The target is thymidine kinase.

Target sequence: MLRSNKVRHLILGTMKSSKSAHLIMNGHQLDEQGKRVLTLKPETDLRDGAFVSSRALHTKRPATVIPKYDDGTLLLSTIESFQPDVVLVDELQFFTDEQVEALSAASIAYDSTIQAYGLMISYTGMMFEPVKRAMECGFTIHHLSMPCVHCSQDATHHLLYLDGQLQTSGSPINVEDFGNASQVYESVCYECYSLTTNPAHERVQHSK

Starting minibinder sequence: MMTKEEALEEAKEYWKENGVDDFPEPMQPFVEAVVENPDLSPEEVLEILKSFGQWYKIYKEINLQ

Predicted starting complex, target first:
Amino acid sequence: MLRSNKVRHLILGTMKSSKSAHLIMNGHQLDEQGKRVLTLKPETDLRDGAFVSSRALHTKRPATVIPKYDDGTLLLSTIESFQPDVVLVDELQFFTDEQVEALSAASIAYDSTIQAYGLMISYTGMMFEPVKRAMECGFTIHHLSMPCVHCSQDATHHLLYLDGQLQTSGSPINVEDFGNASQVYESVCYECYSLTTNPAHERVQHSK
Amino acid sequence: MMTKEEALEEAKEYWKENGVDDFPEPMQPFVEAVVENPDLSPEEVLEILKSFGQWYKIYKEINLQ
């Protein structure tokens, strides 16, 4: 029997790429096929409750919230108890490396397919650590390509403005709704990200 | 001024350019939900529906192969 390497999938998009709608549509189709589907999401400060929600679809899907403190033990036992055919994971970039490792272990131990959704690159220009860990765990990578807001090339990066001020450093996990209207994210291609965050990429105005 | 009908037709053209057949059966109820959503502008409908063509392509790759 040939072992397939298509059992762990990582679906990466940018903000506003409708990733939650994609998850809900997958869940619906898998439910219609009679699959046992477990939906997981990480605990966050936004207090979304135990749902994956889509404004686009005007609906939500029940989900099991994995606590921030979990070292992977609760995640693994949750999958073991449920016995899913498919595990849908929202917001993978907010899990820990240990929790991603637990997902990978579960896919092997319980013969479950993992379909995880997330953001690849934070406003700092660096990959989210849990996403990097998932790639190291042999997840097959799929990209949701949406246009850059400035040039229409495929967006892969994010620009963050707080009170009109460009942010390029800090914790990548500080992406929370602060309740102030001054937080603006833009989904951009690497070229637009680089030109905006590194003035040395602009035309040189003087001699050496 | 774009209408939601025009947004749907433009999204279908984008799907064809990305290798997705016109209005696949599994997408029908989701497409209807987006088009009928009163909280979305026609421009928002277009952007969302463009991404749904990619959803079906990825769905087939993962679940039907």
């Amino acid at each position: 029997m040939l072992r397939s390497n298509k059992v762990r999938h990582l679906i990466l998009g940018t903000m506003k790429s409708s990733k939650s709608a994609h998850l809900i549509m997958n869940g619906h189709q898998l439910d219609e096929q009679g699959k046992r589907v477990l939906t997981l999401k990480p605990e966050t400060d936004l207090r979304d409750g135990a749902f994956v929600s889509s404004r686009a679809l005007h609906t939500k899907r029940p989900a099991t919230v994995i606590p921030k403190y979990d070292d992977g033990t609760l995640l693994l036992s949750t999958i073991e108890s449920f016995q899913p055919d498919v595990v849908l994971v929202d917001e993978l970039q907010f899990f820990t490396d240990e929790q991603v490792e637990a997902l990978s272990a579960a896919s092997i131990a319980y013969d479950s397919t993992i379909q995880a959704y997330g953001l690849m690159i934070s406003y700092t220009g660096m990959m989210f650590e849990p996403v990097k860990r998932a790639m190291e765990c042999g997840f097959t990578i799929h990209h949701l390509s949406m246009p850059c807001v400035h040039c229409s090339q495929d967006a892969t990066h994010h620009l963050l403005y707080l009170d009109g001020q460009l942010q390029t450093s800090g914790s990548p996990i500080n992406v929370e709704d602060f309740g102030n209207a001054s937080q603006v994210y833009e989904s951009v291609c690497y070229e637009c990200y680089s030109l905006t965050t590194n003035p040395a990429h602009e035309r040189v105005q003087h001699s050496k | 001024m774009m209408t939601k009908e025009e947004a749907l037709e433009e999204a279908k053209e984008y799907w064809k350019e990305n290798g997705v057949d016109d209005f696949p059966e599994p997408m029908q109820p989701f497409v209807e939900a987006v088009v009928e959503n009163p909280d979305l502008s026609p421009e928002e409908v277009l952007e969302i529906l463009k991404s749904f063509g990619q959803w079906y392509k990825i769905y087939k790759e993962i679940n039907l192969q």

Every structure and every effect on binding here comes from computation, not from an experiment.

## Positions 14 and 52

Following Y14->S + F52->V, this binder is predicted to bind the target about as strongly as before. Position 14, in the binder's first helix, has no lasting contact either way. In the third helix, F52 lies against target M25 and L57, while the smaller valine reaches only M25. We keep the starting design as the template, the best design so far, on which each mutant is built.

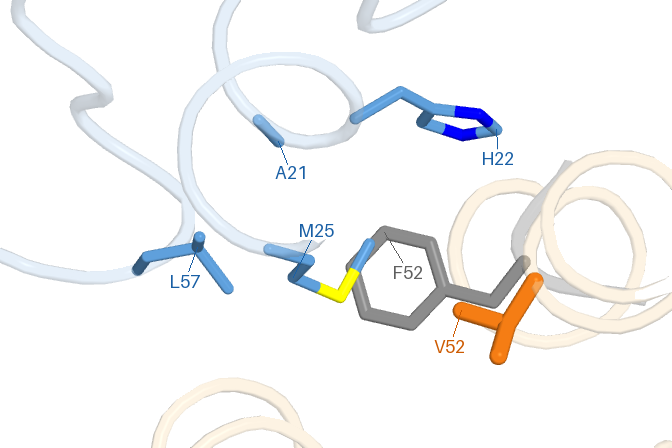
F52->V near target M25 and L57, with the old side chain in gray, the new one in orange and target residues in blue. Here and below, any dashes link polar atoms that lie close in one sampled model; the text counts only contacts that most of the models share.

## Positions 30, 52, 54 and 61

The thing to know about F30->E + F52->Y + Q54->K + E61->A is that it greatly weakens the predicted interaction. In the binder's second helix, F30 rests against target M25, H28 and L57. Glutamate hydrogen-bonds to H28 but puts a charge beside two greasy side chains, plausibly at a cost. Although Y52 touches more of the target, K54 gives up target L144, A61 nearly loses target H142, and binder E44 loses its salt bridge to target R55. The template stays.

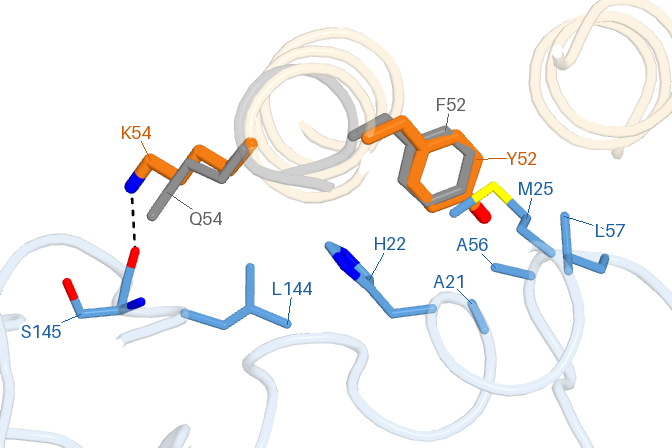
F52->Y + Q54->K, with target A21, H22, M25, L57, L144 and S145.

## Positions 30 and 37

Predicted binding verdict for F30->L + N37->L: much worse. Leucine at 30 only grazes target M25. In the binder's loop, N37 hydrogen-bonds to the backbone of target R55 and A56, which a leucine side chain cannot do, though it touches target A56 and H58. Binder D39 and E44 also let go of R55. Either substitution could be responsible, and we keep neither.

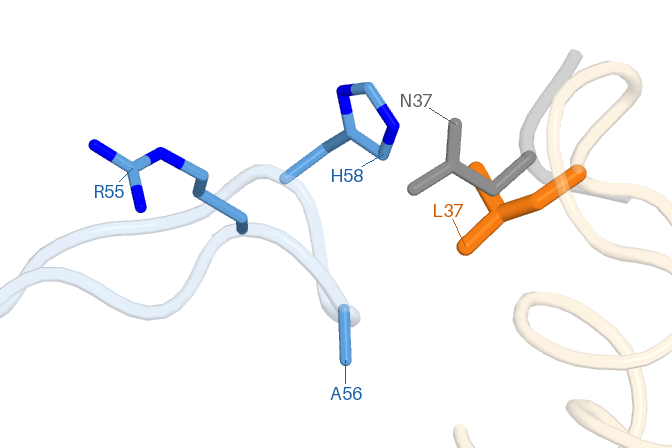
N37->L beside target R55, A56 and H58.

## Positions 52 and 58

Following F52->I + I58->W, we expect weaker binding. I52 keeps target M25 and loses L57, as valine did with little consequence, so suspicion falls on position 58. There, isoleucine in the third helix nestles among target I11, H142 and L144. Tryptophan gains contact with target N26 and a hydrogen bond to H142 but leaves L144, perhaps because its ring fits poorly. The template is unchanged.

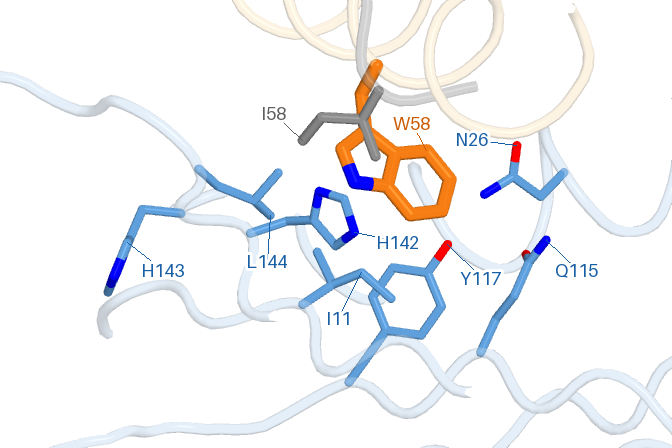
I58->W among target I11, N26, H142 and L144.

## Positions 50 and 63

The thing to know about K50->M + N63->Y is that it strengthens the modelled interaction. Both positions are in the third helix. K50 has no steady partner, whereas methionine settles against target P147. Tyrosine preserves the hydrogen bond N63 makes to target Q115 and adds contact with target L30. Added nonpolar contact at either site could explain the gain. This mutant becomes the template.

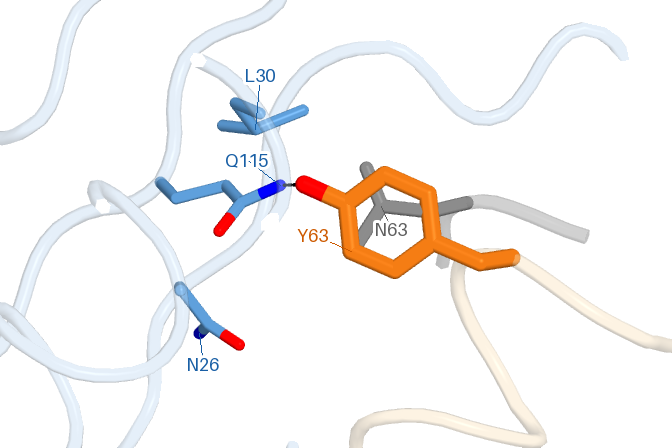
N63->Y with target N26, L30 and Q115.

## Positions 30 and 54

For F30->Y + Q54->M, the computed verdict is improved binding. Tyrosine keeps the ring against target M25, H28 and L57, and adds hydrogen bonds to target H28 and Q29. That seems a good match for a partly greasy, partly polar patch. M54 retains target L144 but gives up glutamine's hydrogen bond to the backbone of target S145. We cannot divide the credit, and both substitutions join the template.

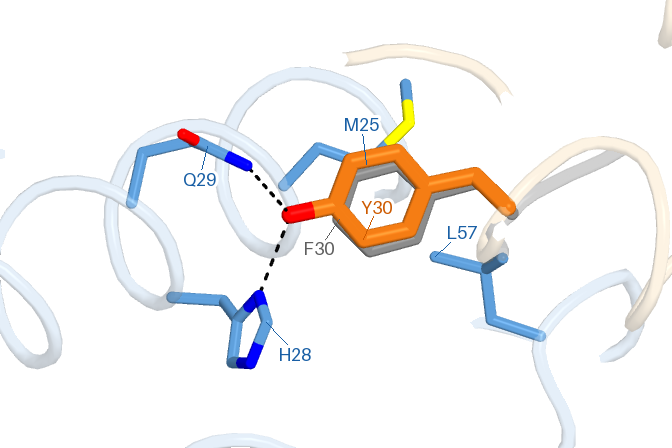
F30->Y against target M25, H28, Q29 and L57.

## Positions 33 and 59

Following A33->V + Y59->I, predicted binding stays about where it was. Valine in the second helix makes firmer contact with target L57 than alanine does. In the third helix, isoleucine loses the hydrogen bond from Y59 to target Q29 and only brushes the surface. These changes may offset each other, or neither may matter much. Neither goes forward.

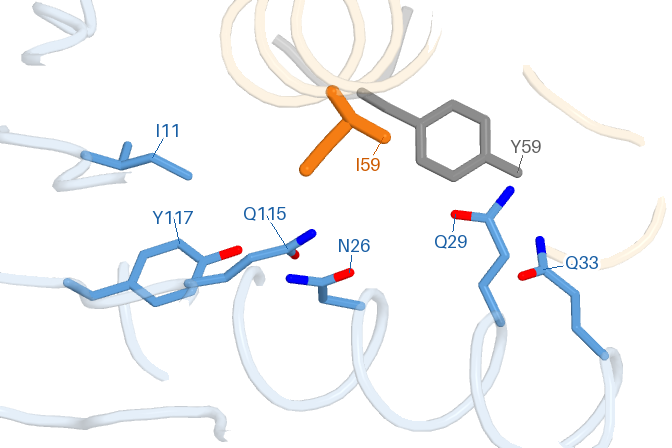
Y59->I near target I11, N26, Q29, Q115 and Y117.

## Positions 37 and 47

The thing to know about N37->R + E47->W is that it leaves the predicted interaction essentially alone. Arginine, unlike leucine, preserves the hydrogen bonds to the backbone of target R55 and A56, though it loses one to target H58. In the third helix, E47 hardly meets target M146, while tryptophan covers M146 and P147 and bonds to the backbone of target K16. The extra contact brings no net gain, so the template stands.

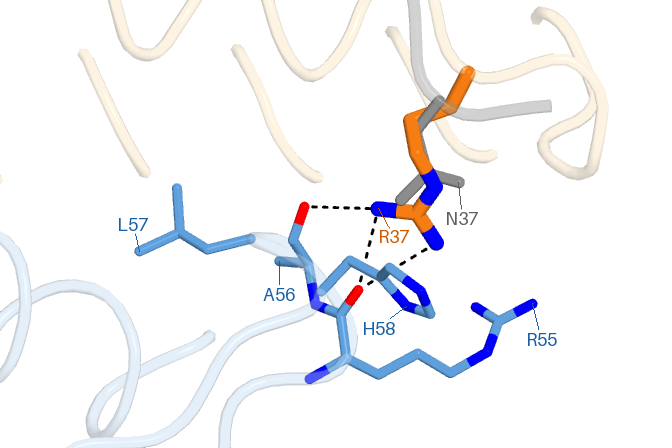
N37->R beside target R55, A56 and H58.

## Positions 30, 47, 51 and 63

Our predicted verdict on Y30->F + E47->A + S51->V + Y63->N: binding is far worse. F30 lacks tyrosine's hydrogen bonds to target H28 and Q29. Valine at 51, in the third helix, keeps a backbone hydrogen bond to target H22 but loses serine's other bonds to H22 and target S17. A47 and N63 have much the same partners as their predecessors. The missing hydroxyls at 30 and 51 are plausible causes. We keep the template.

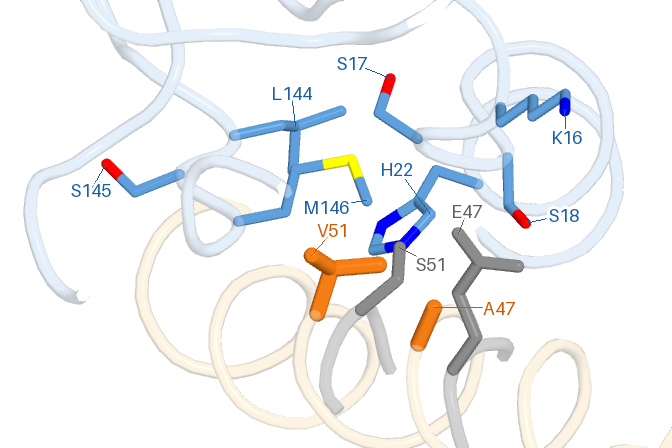
S51->V + E47->A near target K16, S17, H22 and M146.

## Positions 29, 30, 47 and 63

Following P29->I + Y30->F + E47->L + Y63->N, the binder is expected to bind much more weakly. I29, in the second helix, just skims target H28, and L47 gains target M146 and P147. However, F30 again lacks its hydrogen bonds, and N63 leaves target L30 while bonding to target N26 and Q115. Serine remains at 51 this time, which points toward the shared reversions at 30 and 63. Nothing is carried forward.

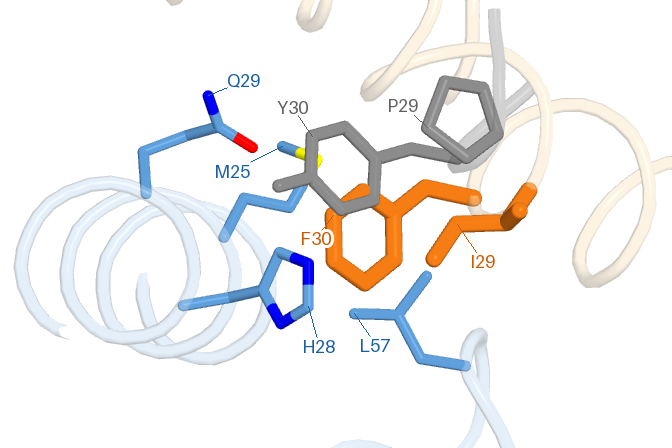
Y30->F + P29->I with target M25, H28, Q29 and L57.

## Positions 30 and 37

The thing to know about Y30->F + N37->D is that it sharply weakens the modelled interaction. Binder Y63 is intact here, but position 30 is once more missing its hydroxyl. Aspartate holds on to target H58 and loses the backbone of target R55 and A56, presumably because it lacks asparagine's hydrogen-bond donor. Both losses may matter, and the template stays.

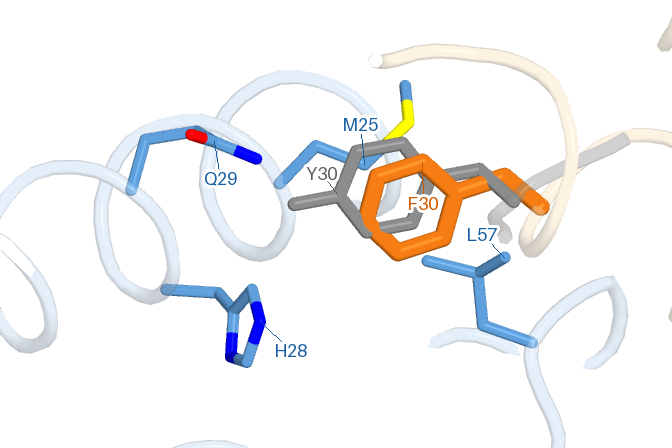
Y30->F against target M25, H28, Q29 and L57.

## Positions 30, 44, 62 and 63

For Y30->R + E44->R + I62->V + Y63->F, the computed verdict is much poorer binding. R30 touches target M25 and L57 but abandons H28 and Q29. Reversing the charge at 44, in the third helix, breaks the salt bridge to target R55, and the arginine meets target K16 instead. V62 keeps target H9 and H142, while F63 touches target Q115 without hydrogen-bonding to it. With several polar links gone together, we cannot single one out. The template holds.

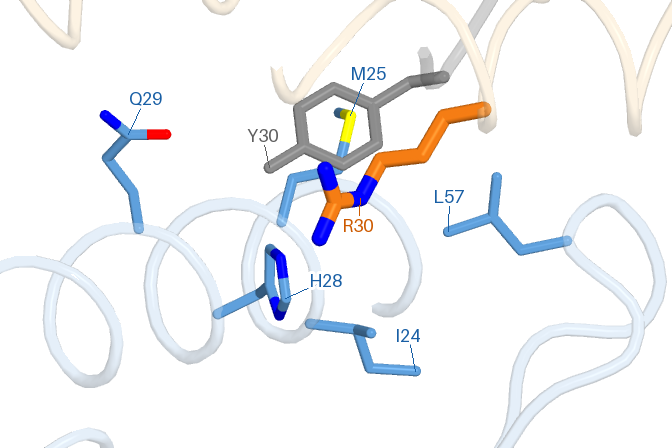
Y30->R near target M25, H28, Q29 and L57.

## Positions 26 and 59

Following P26->L + Y59->Q, the binder is predicted to hold the target about as well as before. Leucine in the second helix leans on target Q29, which proline scarcely reaches. Q59 trades tyrosine's hydrogen bond to Q29 for one to target N26. Together with the isoleucine mutant, this suggests that position 59 is tolerant. We stay with the template.

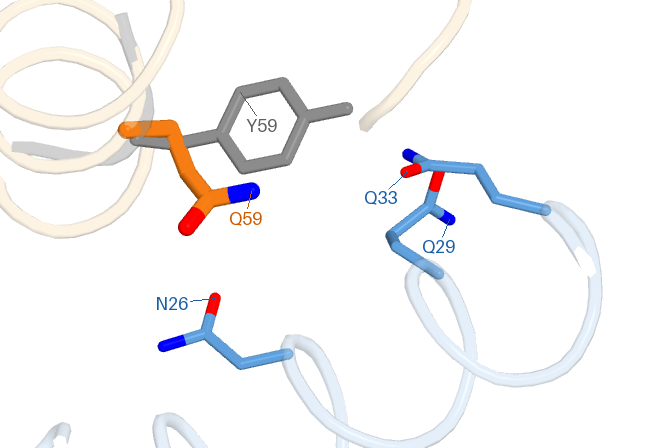
Y59->Q with target N26, Q29 and Q33.

## Positions 30 and 58

The thing to know about Y30->N + I58->R is that it greatly weakens predicted binding. Asparagine is polar, but apparently too short to bond to target H28 and Q29. R58 loses target L144, as tryptophan did, and brings a charge next to nonpolar target I11. Both substitutions plausibly hurt, and neither is kept.

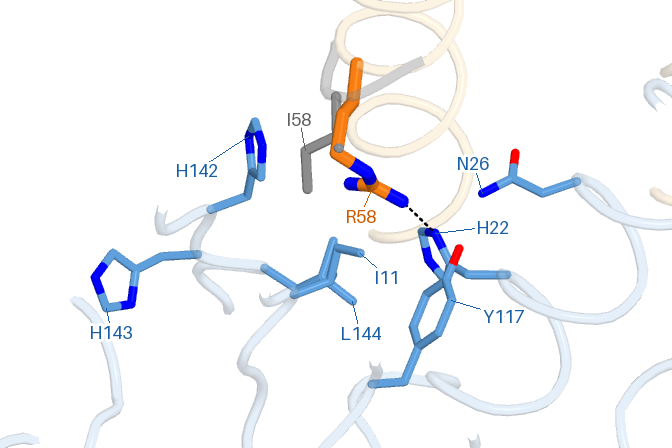
I58->R among target I11, H142 and L144.

## Positions 51 and 52

Predicted binding verdict for S51->G + F52->L: far worse. Glycine keeps the backbone hydrogen bond to target H22 but loses serine's other links to target H22, S17 and M146, and it may loosen the helix. L52 retains target M25 while losing A21 and L57. Since valine at 52 was tolerated on the starting design, glycine is the likelier cause. The template is unchanged.

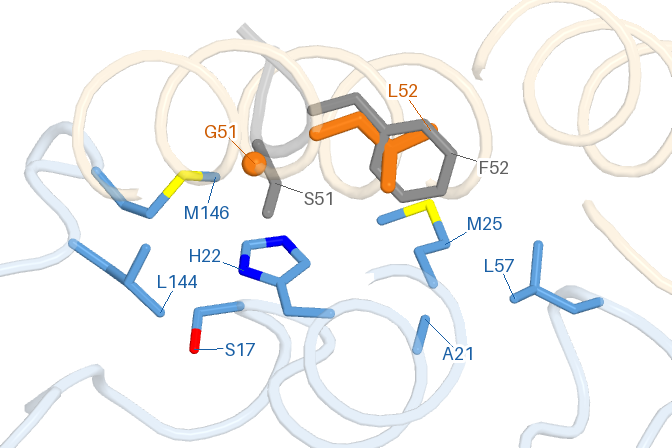
S51->G + F52->L with target S17, A21, H22, M25, L57 and M146.

## Positions 23, 26, 27 and 61

Following F23->L + P26->S + M27->F + E61->D, this binder is predicted to bind more strongly. Loop position 23 has no steady target contact before or after. In the second helix, S26 hydrogen-bonds to target Q29, and F27 lies against target M25 and Q29, where methionine had no lasting partner. These additions may outweigh the hydrogen bonds lost between binder position 61 and target H142, binder Y30 and target Q29, and binder S51 and target S17. This mutant becomes the template.

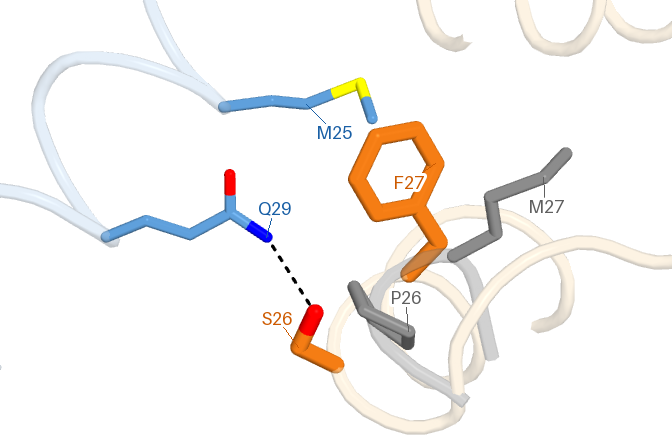
M27->F + P26->S against target M25 and Q29.

## What the target wants

That last template is our best design, with a confidently modelled interface and far better predicted binding than the start. It carries F23->L + P26->S + M27->F + F30->Y + K50->M + Q54->M + E61->D + N63->Y.

Final sequence: MMTKEEALEEAKEYWKENGVDDLPESFQPYVEAVVENPDLSPEEVLEILMSFGMWYKIYKDIYLQ

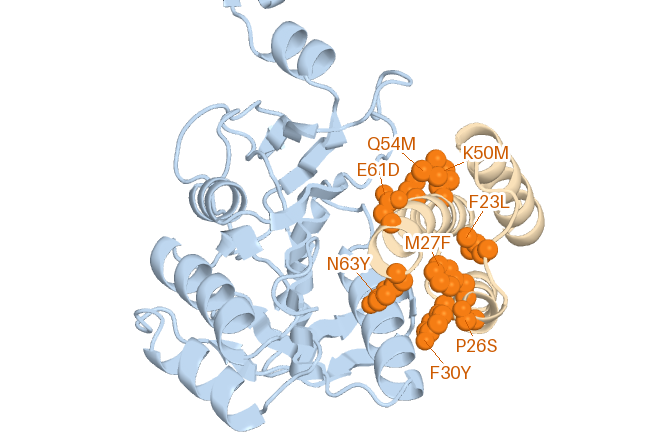
The final complex, with the target in pale blue, the binder in pale orange and side chains that differ from the start as orange spheres.

Because substitutions always come in groups, the preference at each position is an inference. Around target M25, H28 and L57, the predictions favor tyrosine at binder position 30, offering both a ring and a hydrogen bond. Beside it, they favor S26 and F27 facing target Q29.

At target R55 and A56, they favor a hydrogen-bond donor at binder position 37, either asparagine or arginine, supported by an acidic residue at 44.

Along the binder's third helix, they favor a small hydroxyl at 51 for target H22, methionines at 50 and 54 for target P147 and L144, and isoleucine at 58 for target I11 and L144. Tyrosine at 63 serves both target L30 and Q115. Binder I48, F52, W55 and I62 supply further nonpolar contact, though 48 and 55 are never varied, and position 59 appears flexible.

The predictions argue against giving up the tyrosine at binder position 30, removing the donor at 37, reversing the charge at 44, replacing serine at 51, or putting a bulky or charged side chain at 58.